Scientist: How does a binder grip a site where greasy side chains, which favor burial, lie among charges and backbone groups that need water or a polar partner? That is the problem on the ubiquitin-like protein ATG12 from Ascidiacea.

The target sequence is EDAKTEDDRPTKVDVLLRPAGDAPILKKKKWQVDSAKTVEWVVGFLRKLLKCEDSDSLFLYVNQAFAPSPDRDIGSLYECFGSDEKLVLHYAKTQAWG

The starting 84-residue minibinder is SLSMEEYMERMIEFYRLAQKDPEIRREWRKYRRELRKFARKIRESGSMEEFRRRYPRDYEEYVRTLERMVKAYERAKRKLAAQQ

Predicted structure:
């Protein structure tokens, strides 16, 4: 088996953003995100898309159950939990799972 | 026992160790493959609680797989520490 290096992971990840709970449905759900971006970056991006006020909460979940650490990179999440060439992330205005 | 968040963090850390050692990488890939077998049912269920309710045997197997993955991660950590 050829042991390709981890440098072969994609530089961009196809991310599918889905609402959870009462969160608004996005018009555009599929985004290509630089694998080096963090969870925190994606949350900030989403807050802009959803036009959140500073006081609004926003939570991001992987596997419909787990809120990853804000500084975790998208590439690592994709490699661990991605499927069908995409990473599915759920966003919620209130704590949705757990 | 660990929370699902703690299991997920262990899987990500295991991935980082896998970058350093081909044997660790093969083992990480094994667990990634095994866990992915449940991806469709987890997605279909909409939540981990619903997955447990709808597919209780699959849920038990998923948790056992996560537990084995954590043990493999701990072994990988010890292997790399012994090389230093």
């Amino acid at each position: 088996e050829d042991a390709k290096t981890e440098d072969d992971r994609p530089t961009k990840v196809d991310v599918l953003l889905r609402p959870a709970g009462d969160a608004p449905i996005l018009k555009k759900k599929k985004w290509q995100v630089d694998s080096a971006k963090t969870v925190e970056w994606v949350v900030g991006f989403l807050r802009k898309l959803l036009k959140c006020e500073d006081s609004d909460s926003l939570f991001l979940y992987v596997n419909q159950a787990f809120a990853p650490s804000p500084d975790r990179d998208i590439g690592s999440l994709y490699e661990c939990f991605g499927s069908d060439e995409k990473l599915v992330l759920h966003y919620a205005k209130t704590q949705a799972w757990g | 026992s660990l929370s699902m968040e703690e299991y997920m963090e262990r899987m990500i850390e295991f991935y980082r160790l896998a970058q350093k050692d081909p044997e660790i990488r093969r083992e990480w890939r094994k667990y990634r493959r095994e866990l992915r077998k449940f991806a469709r049912k987890i997605r279909e269920s909409g939540s981990m609680e619903e997955f447990r309710r709808r597919y209780p045997r699959d849920y038990e197997e998923y948790v056992r797989t996560l537990e084995r993955m954590v043990k493999a991660y701990e072994r990988a950590k010890r292997k790399l520490a012994a090389q230093q």

Colleague: That is our first working design. All structures and binding effects here are computed predictions, not laboratory measurements.

Scientist: In the binder's first helix, Ile12 rests against target Arg72, Cys80 and Phe81. Does I12S strengthen or weaken the complex?

Colleague: It is predicted to weaken it greatly. Serine hydrogen-bonds to target Arg72 but gives up the packing, probably leaving a greasy patch poorly covered.

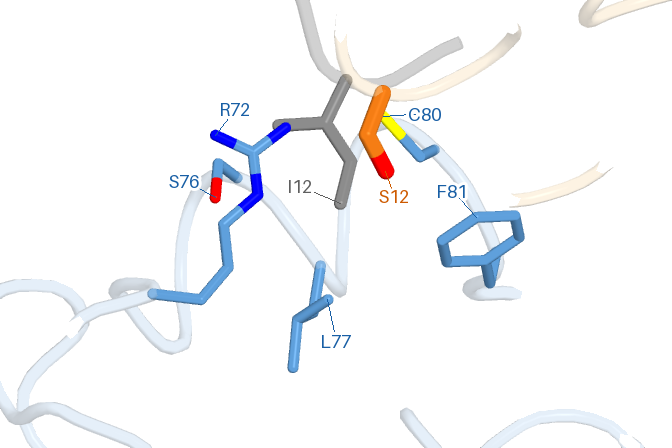
I12S is shown with the old side chain gray, the new one orange, and target residues including Arg72, Cys80 and Phe81 blue. Each close-up shows one of several predicted models, with close polar atoms joined by dashes; the discussion ignores those that don't recur across predictions.

Scientist: Binder Arg43, in helix two, only grazes target Gln64, Ser83 and Asp84. With R43D, would the binder hold more firmly?

Colleague: Yes, more firmly in the prediction, so R43D joins the working design. Aspartate forms a salt bridge with target Arg18 and a backbone hydrogen bond to target Gln64. A negative charge likely suits that arginine's neighborhood better.

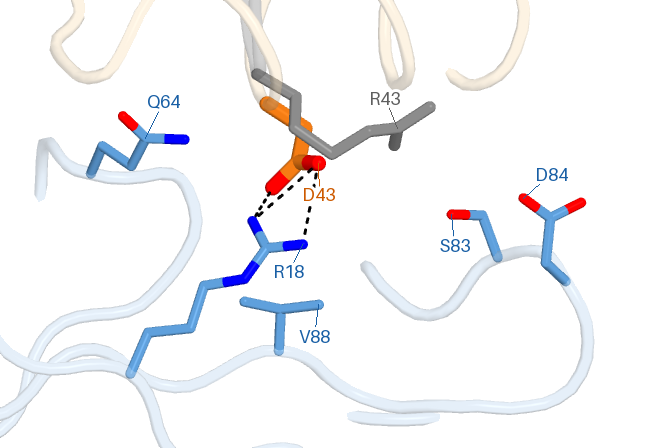
R43D is shown with target Arg18, Gln64 and Asp84.

Scientist: Binder Tyr15 lies against the target's helix at Ser76, Glu79 and Cys80, while binder Arg29 brushes target Asp2. Does Y15H/R29Y enhance binding?

Colleague: No, predicted binding falls sharply. Histidine loses target Ser76, and the new tyrosine hardly reaches target Lys4. Binder Met11 also leaves target Cys80, and binder Glu13 loses its salt bridge to target Arg72.

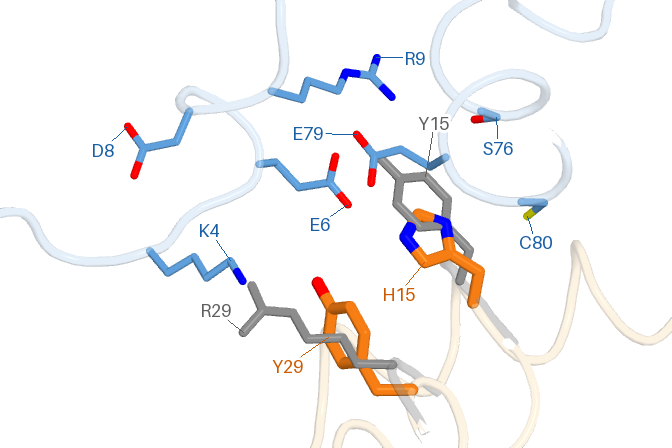
Y15H/R29Y is shown with target Lys4, Ser76, Glu79 and Cys80.

Scientist: How does R29Y alone fare, replacing that glancing contact with target Asp2?

Colleague: About equally with the working design, by prediction. Tyrosine settles against target Glu1. This points to Y15H as the likely cause of the previous loss, perhaps because histidine covers less of the target's helix.

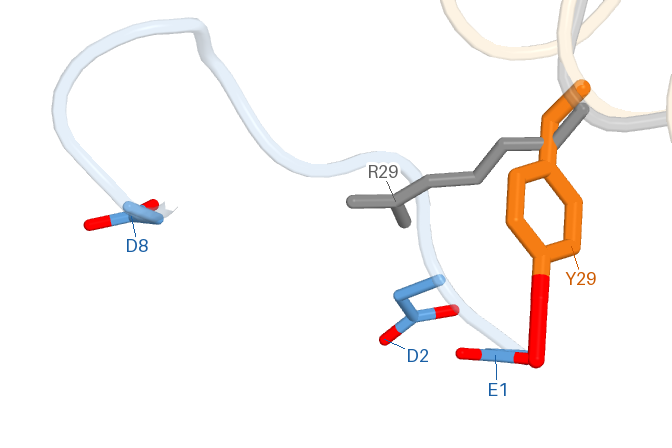
R29Y is shown with target Glu1, Asp2 and Asp8.

Scientist: Binder Arg32, in helix two, salt-bridges target Glu79 and hydrogen-bonds to its backbone. Would R32H strengthen the grip?

Colleague: No, the modelled grip is far weaker. Histidine keeps the backbone bond and touches target Cys80, but the salt bridge disappears. Shorter and mostly neutral, it probably cannot replace arginine's charge pairing.

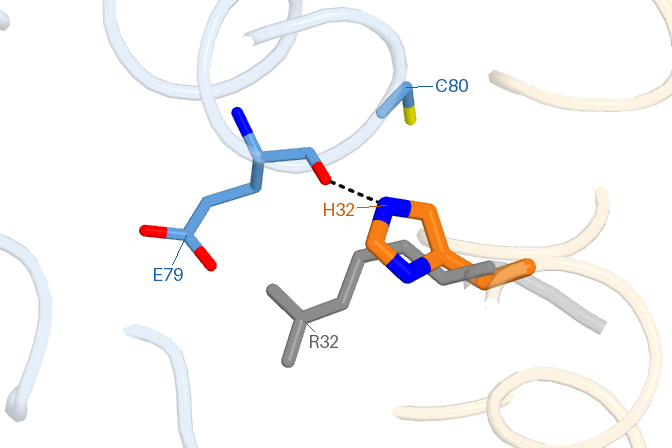
R32H is shown with target Glu79 and Cys80.

Scientist: Binder Ile12 now touches target Phe66, Arg72, Cys80 and Phe81, while binder Ala39, in helix two, has no steady partner. Does I12L/A39Y strengthen or weaken the complex?

Colleague: It strengthens it in the prediction, and both mutations are carried forward. Leucine keeps those contacts and adds target Ser76 and Leu77. Tyrosine meets target Phe81 and hydrogen-bonds to the backbone of target Cys80. Fuller coverage of the patch plausibly helps, though neither mutation can be credited separately.

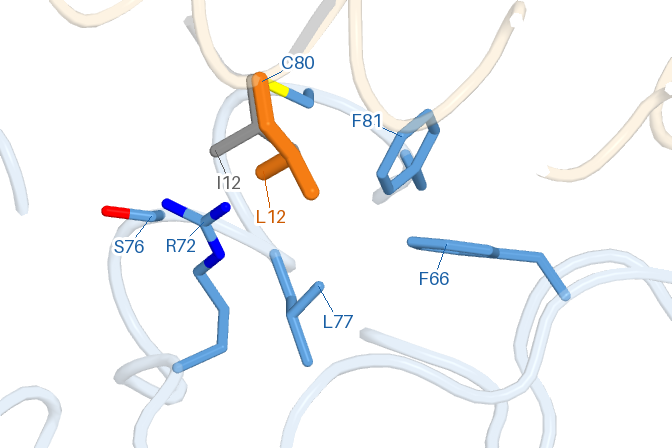
I12L is shown with target Phe66, Arg72, Ser76, Leu77, Cys80 and Phe81.

Scientist: Binder Met11 covers target Cys80 and Phe81, and binder Trp28 leans on target Glu79 and Cys80. Would M11R/W28F hold more firmly?

Colleague: No, the expected hold is looser. Arginine stays on target Phe81 and hydrogen-bonds to the backbone of target Cys80, while phenylalanine loses target Glu79. Either a charge beside greasy surface or the smaller ring could be responsible.

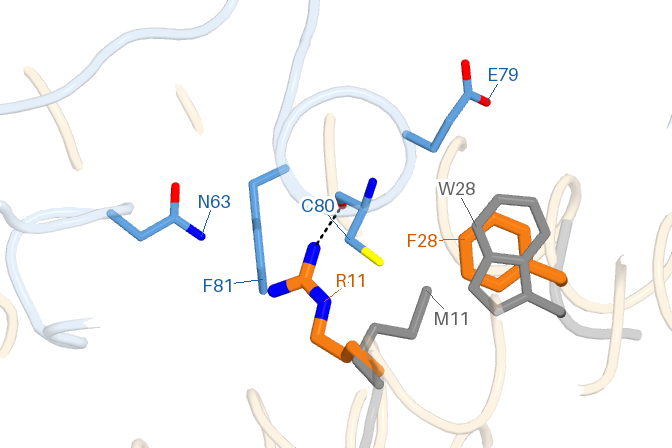
M11R/W28F is shown with target Glu79, Cys80 and Phe81.

Scientist: W28Y/S47T changes that same tryptophan and binder Ser47, a loop residue with a backbone hydrogen bond to target Gln64. Does this variant enhance binding?

Colleague: No, it reduces computed binding. Tyrosine keeps the packing and adds hydrogen bonds to target Glu79, whose backbone bond with binder Arg32 is lost. Threonine trades target Gln64 for Trp97. Added hydrogen bonds evidently guarantee nothing, and either mutation could carry the cost.

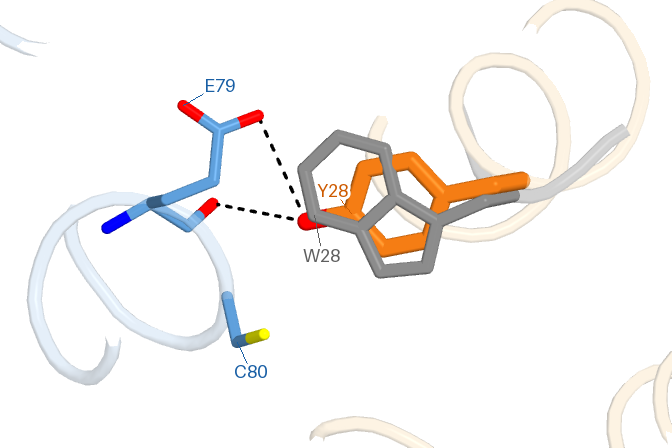
W28Y is shown with target Glu79 and Cys80.

Scientist: Binder Glu5 sits against target Phe66, and binder Met11 against target Cys80 and Phe81. How does E5Q/M11N fare?

Colleague: It is predicted to fare about equally. Glutamine keeps its contact and hydrogen-bonds to the backbone of target Ala67, while asparagine retains only target Cys80. The methionine seems dispensable, at least in this pairing.

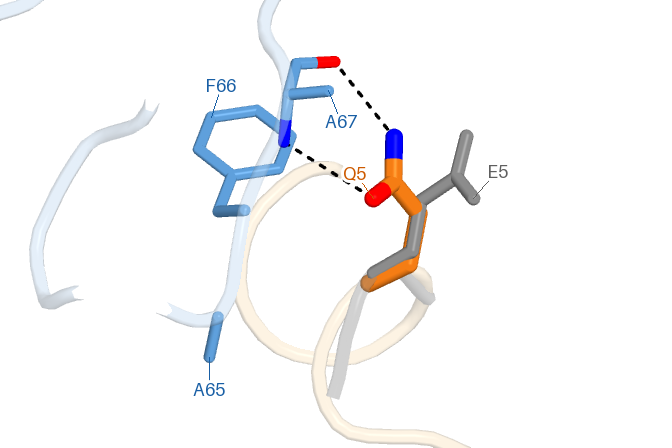
E5Q is shown with target Ala65, Phe66 and Ala67.

Scientist: Binder Met8, in helix one, nestles against target Phe66 and Phe81. Would M8K strengthen the grip?

Colleague: No, it weakens the predicted grip. Lysine touches both rings too, so the contacts alone don't explain it. Partly removing its charge from water may be the penalty.

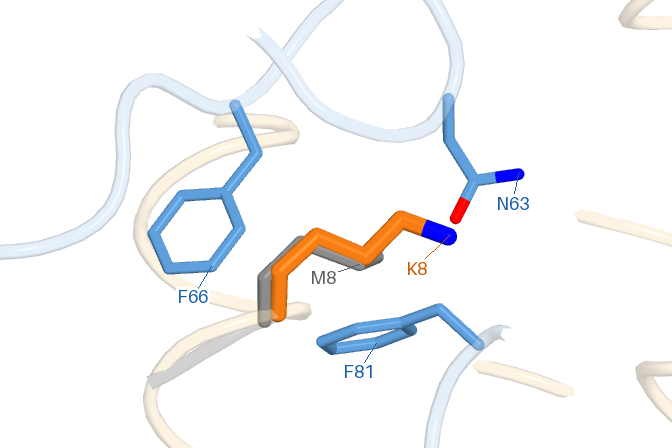
M8K is shown with target Asn63, Phe66 and Phe81.

Scientist: Binder Leu12 spans the patch around target Phe66 and Phe81, and binder Tyr15 covers target Ser76, Glu79 and Cys80. Does L12F/Y15R strengthen or weaken the complex?

Colleague: It weakens the modelled complex, although both positions keep their partners. The new arginine salt-bridges target Glu79 but approaches the positive target Arg9. Binder Arg32 loses its salt bridge and binder Tyr39 its hydrogen bond. Competing charges or phenylalanine's bulk might be responsible.

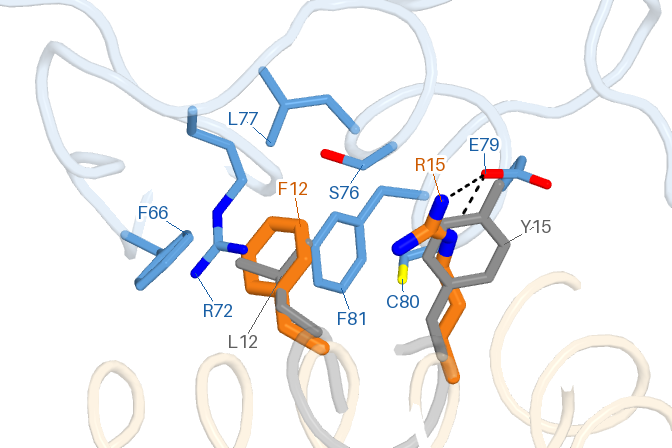
L12F/Y15R is shown with target Phe66, Ser76, Glu79 and Phe81.

Scientist: Binder Arg16, in helix one, has no lasting target contact now. With R16D, would the hold be firmer?

Colleague: No, about as firm as before, by prediction. Aspartate gains a salt bridge with target Arg72, but that may only repay the cost of displacing water.

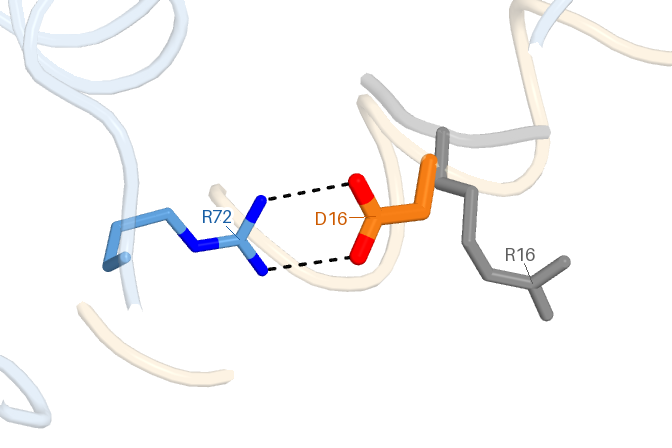
R16D is shown with target Arg72.

Scientist: Binder Glu5 touches target Phe66, and binder Arg29 now salt-bridges target Asp7. Does E5Q/R29Y enhance binding?

Colleague: No, predicted binding is essentially unaltered. Glutamine again bonds to the backbone of target Ala67. Tyrosine lies against target Ala3 and Lys4, hydrogen-bonding to the latter's backbone. That end of the target may be too mobile to offer much grip.

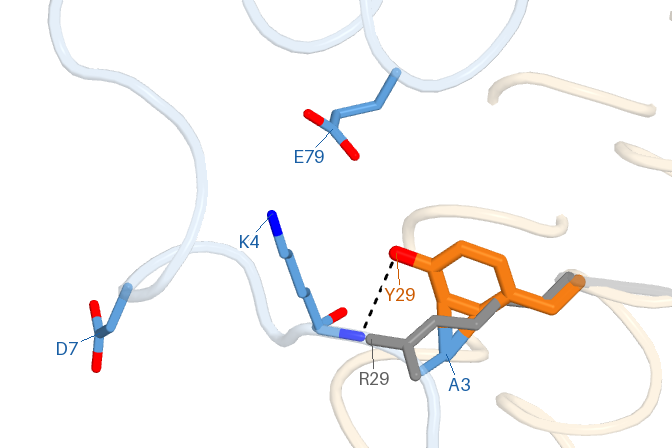
R29Y is shown with target Ala3, Lys4 and Asp7.

Scientist: Binder Glu9 rests on target Phe66, and binder Tyr15 on target Ser76, Glu79 and Cys80. How does E9W/Y15M fare?

Colleague: Worse, in the prediction. Tryptophan only skims target Phe66, while methionine keeps tyrosine's partners. Binder Leu12 loses target Ser76 and Leu77, and binder Arg32 switches its salt bridge from target Glu79 to Asp7. The pair seems to unsettle neighboring contacts.

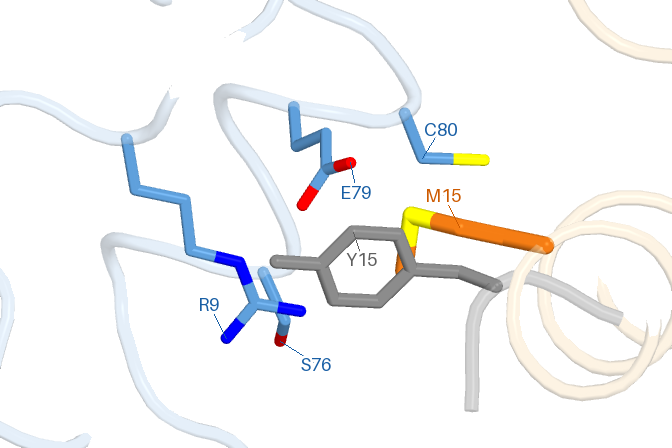
Y15M is shown with target Ser76, Glu79 and Cys80.

Scientist: Binder Arg32 pairs with target Glu79, while binder Tyr62, in helix four, scarcely reaches target Asn63. Would R32E/Y62K strengthen the grip?

Colleague: No, the predicted grip is far weaker, and the binder cannot be placed reliably enough to describe contacts. Repulsion between the new glutamate and target Glu79 is plausible, though Y62K may contribute.

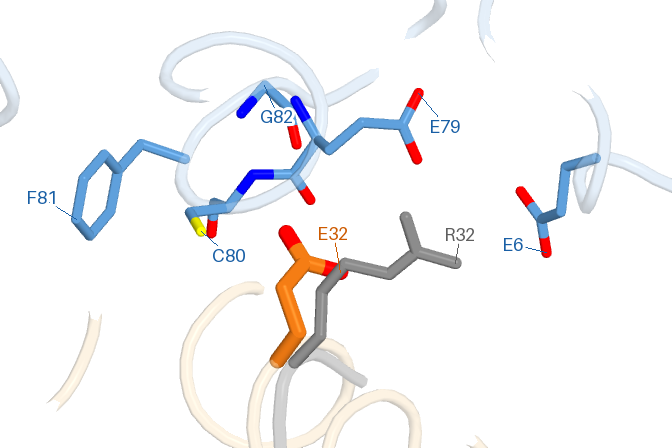
R32E, overlaid on the working design's pose, is shown with target Glu79, Cys80 and Phe81.

Scientist: Binder Leu12 covers the greasy patch, and binder Gly46, in a loop, makes a backbone hydrogen bond to target Trp97. Does L12Y/G46S strengthen or weaken the complex?

Colleague: It is expected to weaken it. Tyrosine retains only target Arg72, serine merely brushes target Gln64 and Trp97, and binder Asp43 loses its salt bridge. The hydroxyl-bearing ring may fit poorly, or the loop may need glycine's flexibility.

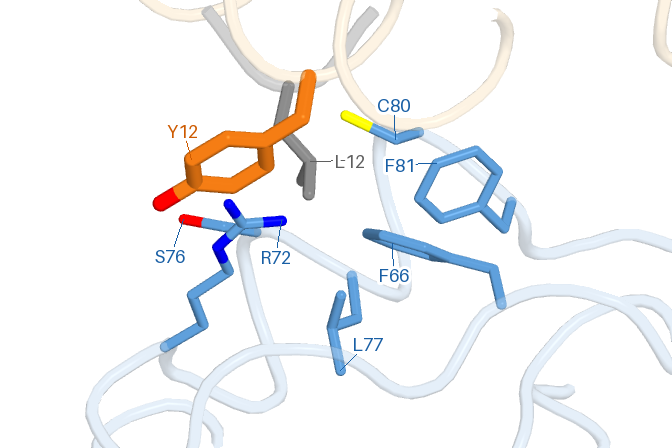
L12Y is shown with target Phe66, Arg72, Leu77 and Phe81.

Scientist: With E5Q alone, where the binder's glutamate meets target Phe66, would the hold be firmer?

Colleague: No, the computed hold is about the same. The packing persists and the backbone bond to target Ala67 returns, apparently adding little.

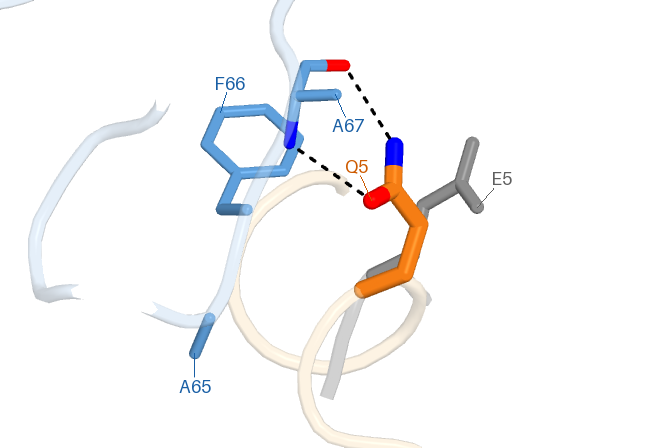
E5Q is shown with target Ala65, Phe66 and Ala67.

Scientist: Binder Met11 contacts target Cys80 and Phe81, while binder Ile42 grazes target Asn63 and Gln64. Does M11F/I42L enhance binding?

Colleague: No, predicted binding stays about level. Phenylalanine keeps methionine's partners, and leucine settles against target Asn63. Binder Arg32 loses its backbone bond to target Glu79 but keeps the salt bridge, again suggesting that charge matters more there.

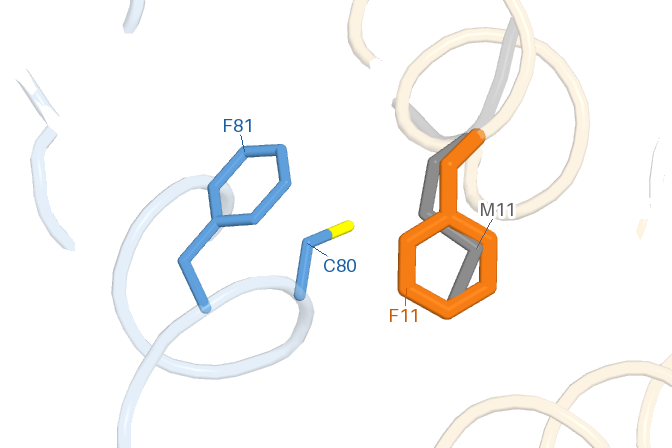
M11F is shown with target Cys80 and Phe81.

Scientist: Which design comes out best overall?

Colleague: The one carrying I12L/A39Y/R43D, which is predicted to bind far better than the start, with a confidently modelled interface.

Its sequence is SLSMEEYMERMLEFYRLAQKDPEIRREWRKYRRELRKFYRKIDESGSMEEFRRRYPRDYEEYVRTLERMVKAYERAKRKLAAQQ

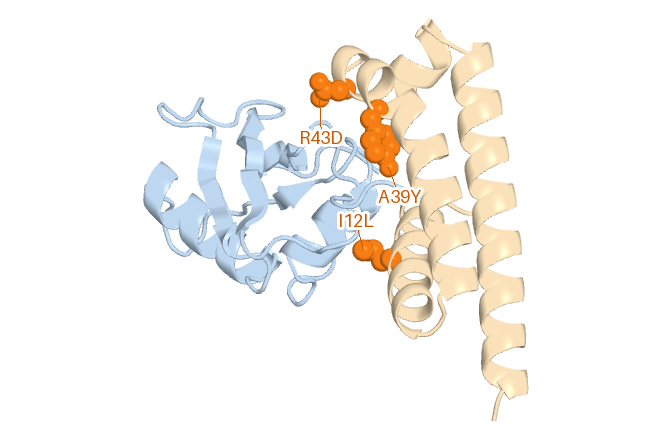
The final complex shows the target pale blue, the binder pale orange, and the I12L/A39Y/R43D side chains as orange spheres.

Scientist: So what does this target want from a binder?

Colleague: The predictions favor uncharged, well-fitted cover over target Phe66, Leu77, Cys80 and Phe81, supplied by binder Met8, Leu12 and Tyr39. Large aromatics at binder positions 15 and 28 line the target's helix. Around them, complementary charges are favored: binder Arg32 opposite target Glu79, and binder Asp43 opposite target Arg18. Binder positions 5, 16 and 29 tolerate the changes tried, without gain.

In the binder, the predictions disfavor serine at 12, lysine at 8 and losing arginine at 32. Aromatics at 12 and replacements at 15 or 28 also look risky, although that evidence comes from paired mutations.